Mutating a nanobody against a bacterial glutaredoxin

The target is a glutaredoxin from Lacimicrobium alkaliphilum, a member of a family of small thiol redox proteins.

Target sequence: MRIIVRYFFRAVRLILTPFMLLSEKLTTPKAIARSEEEQRAAEQAATKLALYQYRACPFCIKVRKEMARLGLPVEKRDALKNPIYRKELQQQGGKIKVPCLKIDQENGQALWLYESEQIKAWLQQRFEPGSVA

The binder is a nanobody with this starting sequence: QVQLVESGGGSAQPGGSLRLSCAVSGSNFIIFFMGWFRQAPGKQRELVARIDSDGSFINYADSVKGRFTISRDNGWNTVYLQSNSLKPEDSAVYYCNVFAFIRDINAVENYWGQGTQVTVSS

A model of the two together, with the target as the first chain:
């Protein structure tokens, strides 16, 4: 009985994952407009960031869509497939949870920001021109 | 918790200067951004200037570029807005804003000052 339930959930996950990823691709907004100089500065600043994520996580998708809207090529680190990234989340971030934004600072320390809405708020204040309230 | 103390507002002549200050106090927080917003009567609150915690990122509204300068002290707990070449259009209530990670609740929060009036006479 438990084997049947396990295969049922595996099958559901296999079926839903392509639809989630297709939905992301179809619903990702176009990037905001910037001058070429502003876009280069944003891309350089994005090199200080890394997103720890799972590919088929709804909350991670929310953050990826926001990064795309902001025109930010942030490195994505797959914490499901790579145990080194899970270890980094636990030991340096404090918990194995995604999405998590690692923010490198000039002093050599990193800040670890969890929760998709908090990550989006930080990204908007750093990268979106004008007021973010 | 985080507390903000604003100072330095008041009246100025056109072409004059004012220096706004915002001191941040409290414990168990990490400041991501500090800045100033302003709101004139009948208008929406708008960003004036924003600075990150180490000073490597500064953003100004187009309407104040070249006239206003945002800075912070080395302790990262006080932000300043040097407002030069003031115009009557700069008259507004100026609000200090701090975006910080609060360790007690493990979350980011925006904190707002009570506002300080800046009036530039015509």
């Amino acid at each position: 009985m438990r084997i049947i339930v396990r295969y049922f959930f595996r099958a559901v996950r296999l079926i839903l994952t392509p639809f989630m990823l297709l939905s992301e691709k179809l619903t990702t907004p176009k990037a905001i407009a910037r001058s070429e100089e502003e876009q280069r500065a944003a891309e350089q600043a994005a090199t200080k960031l890394a997103l720890y994520q799972y590919r088929a996580c709804p909350f991670c998708i929310k953050v990826r869509k926001e990064m795309a809207r902001l025109g930010l090529p942030v490195e994505k680190r797959d914490a499901l497939k790579n145990p080194i990234y899970r270890k980094e989340l636990q030991q340096q971030g404090g918990k194995i949870k995604v999405p998590c934004l690692k923010i490198d600072q000039e002093n050599g320390q990193a800040l670890w920001l969890y929760e998709s809405e908090q990550i989006k708020a930080w990204l908007q204040q750093r990268f979106e021109p004008g007021s973010v309230a | 918790q985080v507390q903000l103390v604003e100072s330095g507002g008041g009246s100025a002549q056109p072409g004059g200067s004012l220096r706004l200050s915002c001191a941040v106090s409290g414990s168990n927080f990490i400041i991501f951004f500090m800045g100033w917003f302003r709101q004139a009567p009948g208008k929406q609150r708008e960003l004036v200037a924003r600075i990150d915690s180490d000073g490597s990122f500064i953003n100004y509204a187009d309407s104040v570029k070249g006239r206003f300068t945002i800075s912070r002290d080395n302790g990262w707990n006080t932000v300043y807005l040097q407002s030069n070449s003031l115009k009557p259009e700069d008259s507004a209530v100026y609000y200090c804003n701090v975006f910080a990670f609060i360790r007690d609740i493990n979350a980011v929060e925006n904190y707002w000052g009570q506002g300080t009036q800046v009036t530039v006479s015509s």

Numbering runs sequentially along each chain, following no antibody scheme. The site lies toward the target's C-terminus, spanning strand residues I103 and L111 to Y114, a helix bearing Q118, A121, W122, Q125 and R126, and the tail from P129 to A133. All structures and binding effects here come from computation, not experiment. Each variant is built on, and compared with, the best design so far, called the template.

1. The variant with A to G at position 107 and V to A at position 108, both in CDR3, outperforms the starting design in predicted binding. Position 108 keeps its backbone hydrogen bond to target Q118 while giving up valine's packing there, and G107 only grazes the target. Nearby, binder F101 gains contact with target W112, and binder N106 forms hydrogen bonds to the backbone of target G93 and Y114. Smaller residues may let the loop settle closer. This variant becomes the template.

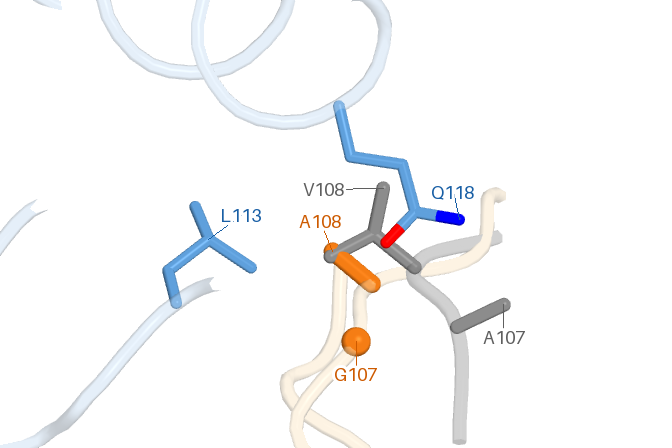
A107G and V108A beside target L113 and Q118, with old side chains in gray, new ones in orange and target residues in blue. The close-ups each come from a single predicted structure, whose polar contacts are dashed; the description keeps to bonds found in a majority of the models.

2. When you put F to L at position 32 (CDR1) and N to Q at position 110 (CDR3) into the binder, predicted affinity falls. F32 lies against a hydrophobic patch of target I103, L111, L113 and W122, whereas the smaller leucine reaches only W122. Q110 adds hydrogen bonds to the backbone of target V132 and A133, but binder N106 loses its hold on target Y114. The new bonds apparently cannot offset these losses, and the template stays.

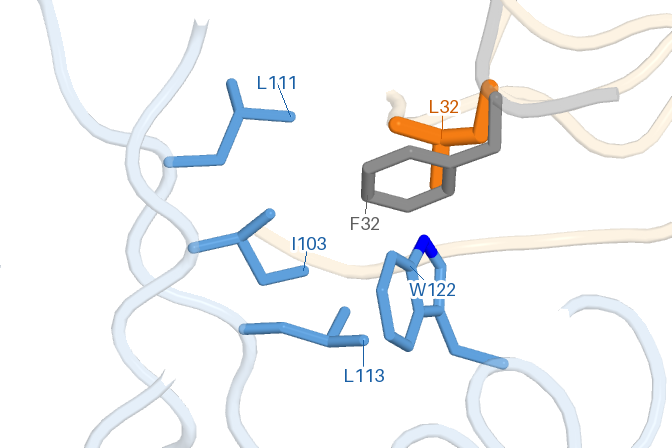
F32L with target I103, L111, L113 and W122.

3. Introduced together into CDR2, D to E at position 54 and F to Y at position 57 improve the modelled affinity. D54 only brushes target E106, while the longer glutamate rests against it and hydrogen-bonds to its backbone, despite their like charges. Y57 preserves the ring contact with target R126 and adds a hydrogen bond to that residue's backbone. Either mutation could contribute, and both enter the template.

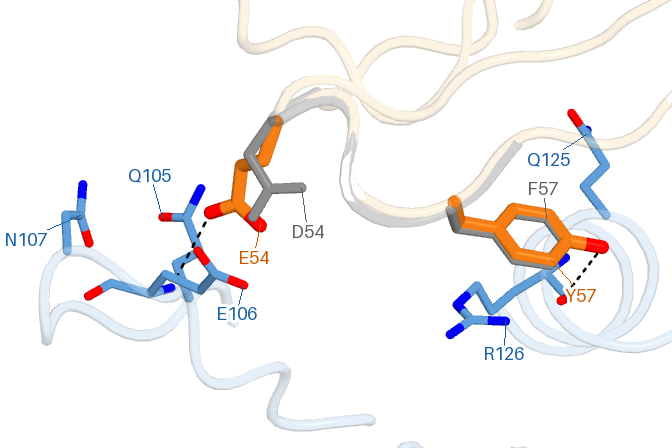
D54E and F57Y near target Q105, E106, Q125 and R126.

4. The variant with F to H at position 33 (CDR1) and G to A at position 107 (CDR3) falls far short of the template in predicted binding. It has no reliable placement on the target, so only the old contacts can guide us. F33 rests on target W122, Q125 and R126, a surface that a smaller, more polar ring may cover poorly. Alanine at 107 was compatible with the starting complex, which makes histidine the likelier cause. Neither is kept.

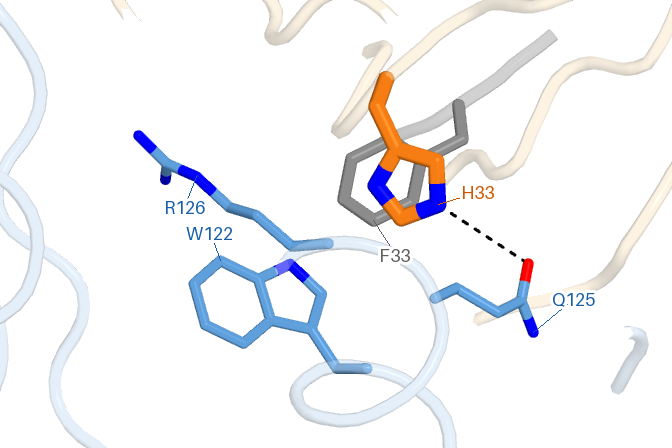
F33H with target W122, Q125 and R126.

5. With Y to S at position 57 (CDR2) and N to F at position 106 (CDR3), predicted affinity drops sharply. No dependable complex emerges. In the template, Y57 lies along target R126, and serine has no ring to do the same. N106 hydrogen-bonds to the backbone of target G93 and Y114, in a setting that may not accommodate a bulky, nonpolar phenylalanine. The pair is dropped.

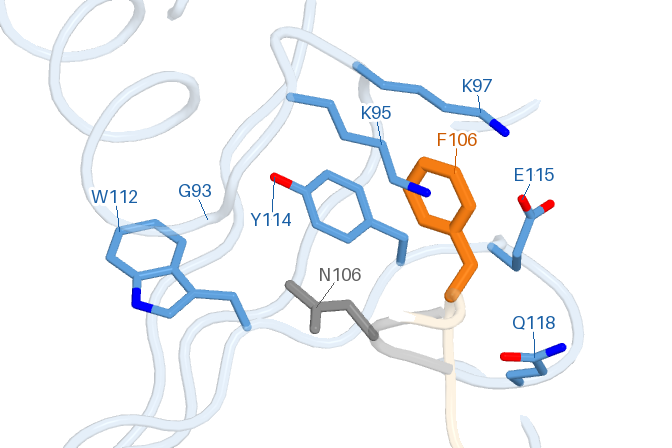
N106F, overlaid on the template's pose, near target G93, W112, Y114 and Q118.

6. Combining F to L at position 32 (CDR1) with E to D at position 54 (CDR2) severely compromises the computed affinity. Leucine again retains only W122 of the target's hydrophobic patch, and the shorter aspartate touches target E106 without bonding to its backbone. Binder F101 also loses target L111 and W112, and N106 loses its bond to target G93. A new hydrogen bond from binder S53 to target Q105 does not appear to compensate, so the template stands.

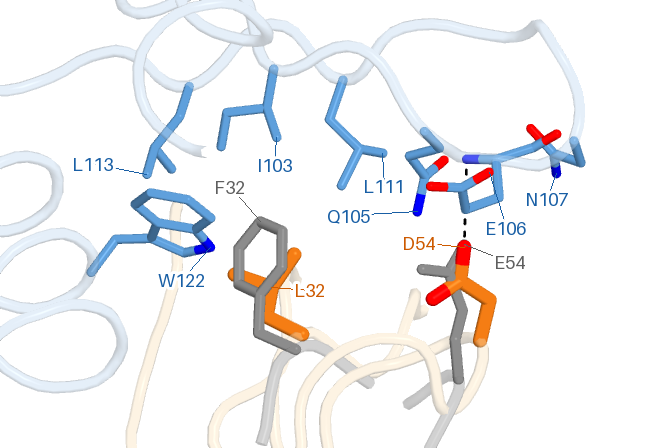
F32L and E54D with target I103, E106, L111, L113 and W122.

7. The variant with R to S at position 50 and Y to W at position 57, both in CDR2, is predicted to bind much more weakly than the template. The long R50 side chain lies against target Q125 and hydrogen-bonds to the backbone of target Q125 and S131; serine makes no lasting contact. W57 still covers target R126, though without tyrosine's hydrogen bond. Losing arginine's reach looks like the larger change. Both mutations are set aside.

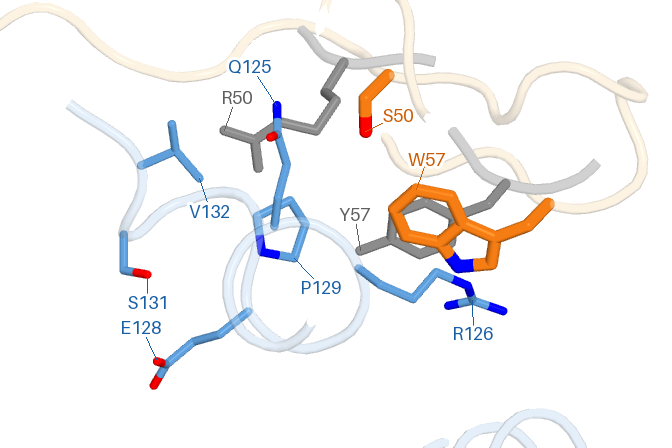
R50S and Y57W near target Q125, R126, P129 and S131.

8. When you put F to L at position 32 (CDR1) and F to Y at position 101 (CDR3) into the binder, expected affinity falls steeply. Y101 hydrogen-bonds to the backbone of target W112 and stays against L113, but gives up phenylalanine's packing with target L111 and W112. L32 once more meets only target W122. Together they leave the target's hydrophobic strand residues less covered, a plausible cost, and the template is unchanged.

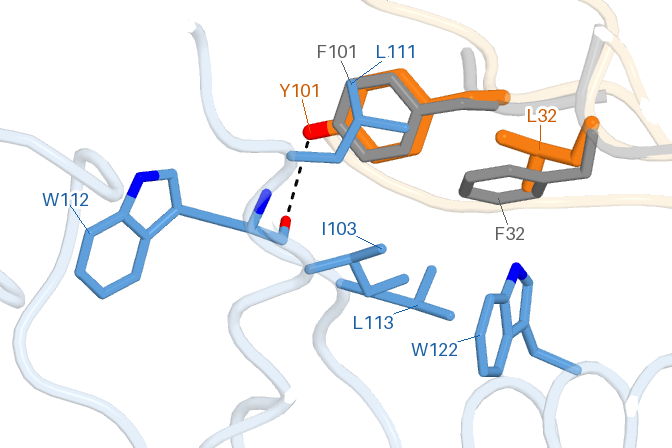
F32L and F101Y with target I103, L111, W112, L113 and W122.

9. Introduced into the binder, E to D at position 54 (CDR2) and N to D at position 110 (CDR3) give a greatly reduced predicted affinity. The variant cannot be positioned with confidence. Shortening E54 probably forfeits its bond to target E106, although earlier templates formed a complex with aspartate here. N110 touches A133, the target's last residue, and a negative charge may be unwelcome near the terminal carboxylate. Neither mutation goes forward.

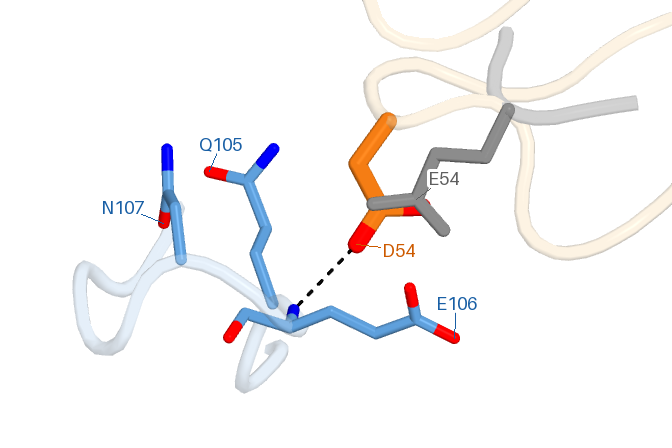
E54D beside target Q105, E106 and N107.

10. The variant with R to F at position 50 (CDR2) and F to L at position 99 (CDR3) underperforms the template by a wide margin in modelled binding. The nanobody adopts a different pose. F50, whose side chain cannot make arginine's hydrogen bonds, sits against target E117, Q118 and A121. Position 99 leaves A121, W122 and Q125 on the target helix for L111 on the strand. The original residues may help fix the binder's orientation, and both are retained.

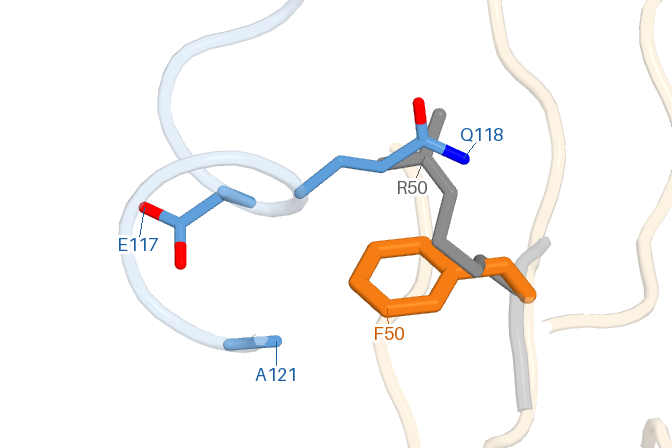
R50F near target E117, Q118 and A121, with the template overlaid on the variant's pose.

11. Putting F to I at position 99 and N to D at position 110 into CDR3 makes predicted affinity plunge. There is no trustworthy pose to inspect. The flat F99 ring spans target A121, W122 and Q125, which a branched isoleucine may be unable to do. However, D110 also appears in variant 9, which likewise lacks a reliable pose, so either mutation could be responsible. The template stays.

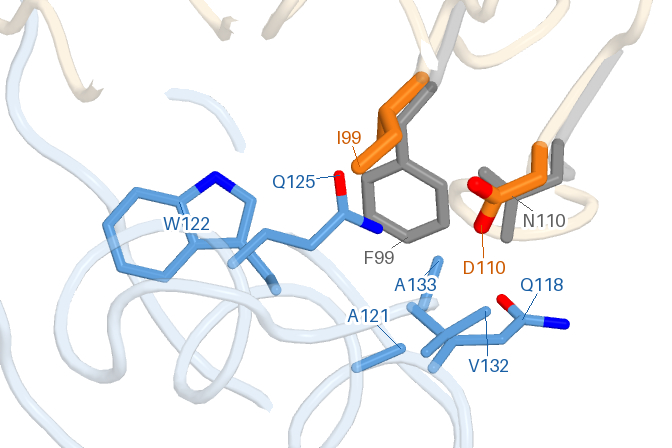
F99I and N110D, overlaid on the template's pose, with target A121, W122, Q125 and A133.

12. Together, N to M at position 59 (CDR2) and A to N at position 108 (CDR3) leave the computed affinity badly weakened. Methionine touches target P129 just as asparagine does. N108 presses against target Q118 but loses the backbone hydrogen bond that both alanine and valine make. The pose shifts, parting binder F32 from target I103 and binder F101 from target L111 and W112. The contacts point more toward position 108, and neither mutation is adopted.

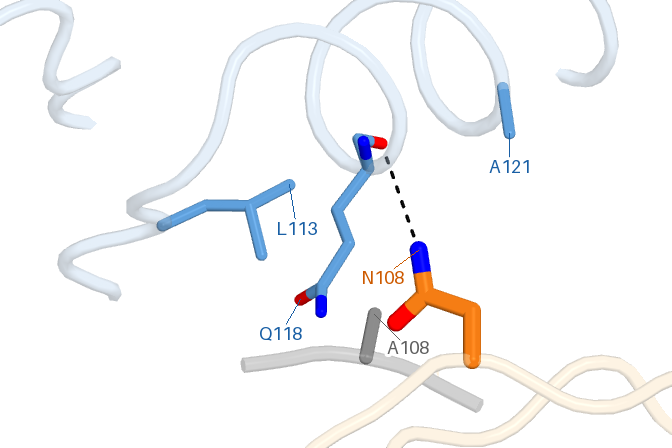
A108N with target L113, Q118 and A121.

13. The variant with Y to W at position 57 (CDR2) and N to L at position 97 (CDR3) roughly parallels the template in predicted binding. Tryptophan keeps the contact with target R126 but not the hydrogen bond. L97 skims target Q125 and V132, where asparagine has no steady contact, and binder N106 and N110 gain hydrogen bonds to target W112 and Q125, respectively. Unless these gains mask a cost, W57 is tolerated, suggesting that R50S drives the loss in variant 7. The template is kept.

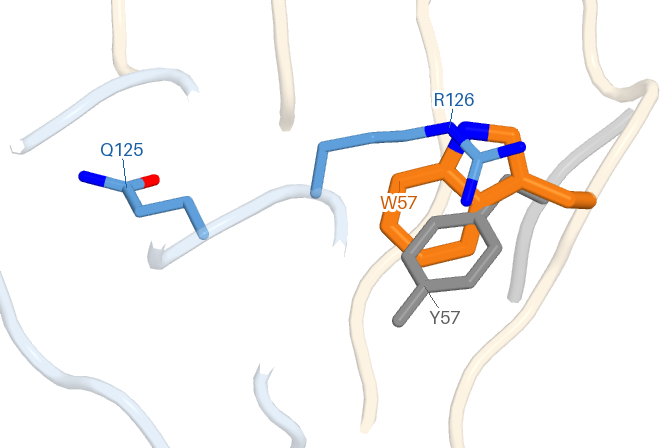
Y57W with target Q125 and R126.

14. When you put F to W at position 32 (CDR1) and Y to R at position 57 (CDR2) into the binder, predicted affinity declines. W32 reaches the same hydrophobic patch as phenylalanine, while R57 loses the hydrogen bond and brings a positive charge close to target R126. Binder F33 loses target W122, and framework residues F37 and L47 lose target V132 and G130. Extra bulk, charge repulsion or both could be responsible. The pair is not carried forward.

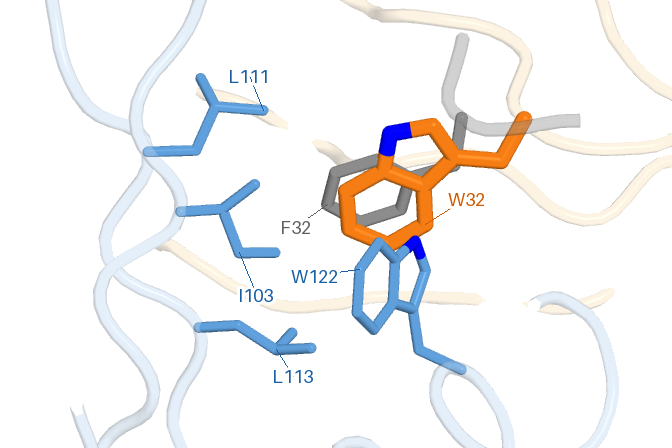
F32W with target I103, L111, L113 and W122.

15. Introduced into the binder, F to Y at position 33 (CDR1) and F to L at position 101 (CDR3) give a far poorer expected affinity. The pose is too uncertain to supply new contacts. Tyrosine's hydroxyl may fit badly where F33 meets the target helix, and leucine may be too small to span target L111, W112 and L113 as F101 does. The template remains.

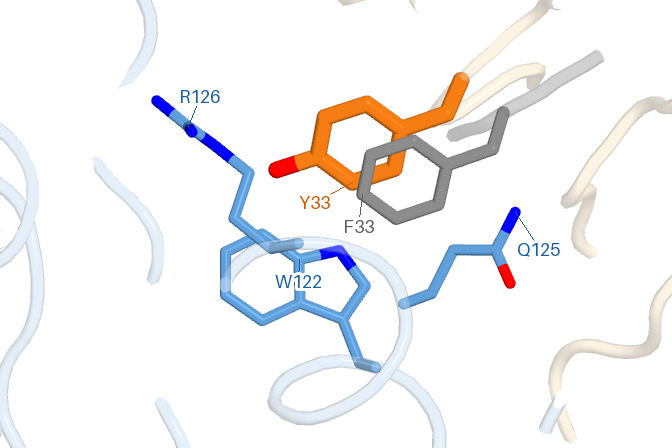
F33Y with target W122, Q125 and R126.

16. The variant with F to I at position 33 (CDR1) and F to L at position 101 (CDR3) trails the template heavily in predicted binding. I33 keeps target Q125 but loses W122 and R126, and L101 has no stable contact with the target. Binder L47, R50 and N59 also lose contacts with the target's tail, despite small additions elsewhere. Both positions seem to need a ring's breadth, though their effects cannot be separated. Neither mutation is kept.

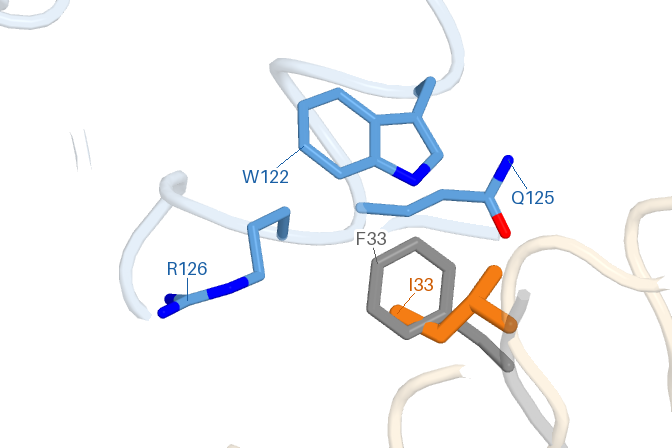
F33I with target W122, Q125 and R126.

The best design overall is variant 3, carrying D54E, F57Y, A107G and V108A. It has a confidently modelled interface and is predicted to bind far better than the starting nanobody.

Final sequence: QVQLVESGGGSAQPGGSLRLSCAVSGSNFIIFFMGWFRQAPGKQRELVARIDSEGSYINYADSVKGRFTISRDNGWNTVYLQSNSLKPEDSAVYYCNVFAFIRDINGAENYWGQGTQVTVSS

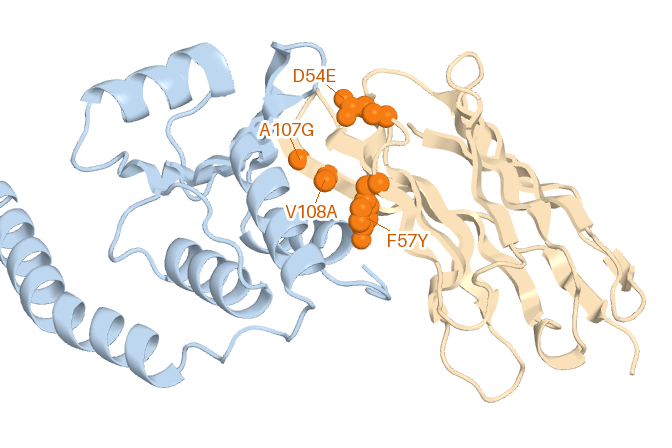
The final complex, with the target in pale blue, the binder in pale orange and side chains that differ from the start as orange spheres.

For this target, the predictions favor an aromatic core: binder F32 and F101 over the hydrophobic strand residues, and F33 and F99 against the helix around W122 and Q125. Around that core, they favor side chains that reach the target's backbone, namely R50 toward Q125 and S131, E54 toward E106, and N106 toward G93 and Y114. Binder position 57 suits tyrosine, or possibly tryptophan, against target R126, while small residues at 107 and 108 appear to help CDR3 settle.

Because the mutations come in pairs, each preference is an inference. The predictions argue against replacing the core phenylalanines, removing R50, or adding bulk at 106 or 108. They also discourage a positive charge at binder position 57 and a negative one at 110, and they favor preserving the hydrophobic packing over trading it for an extra hydrogen bond.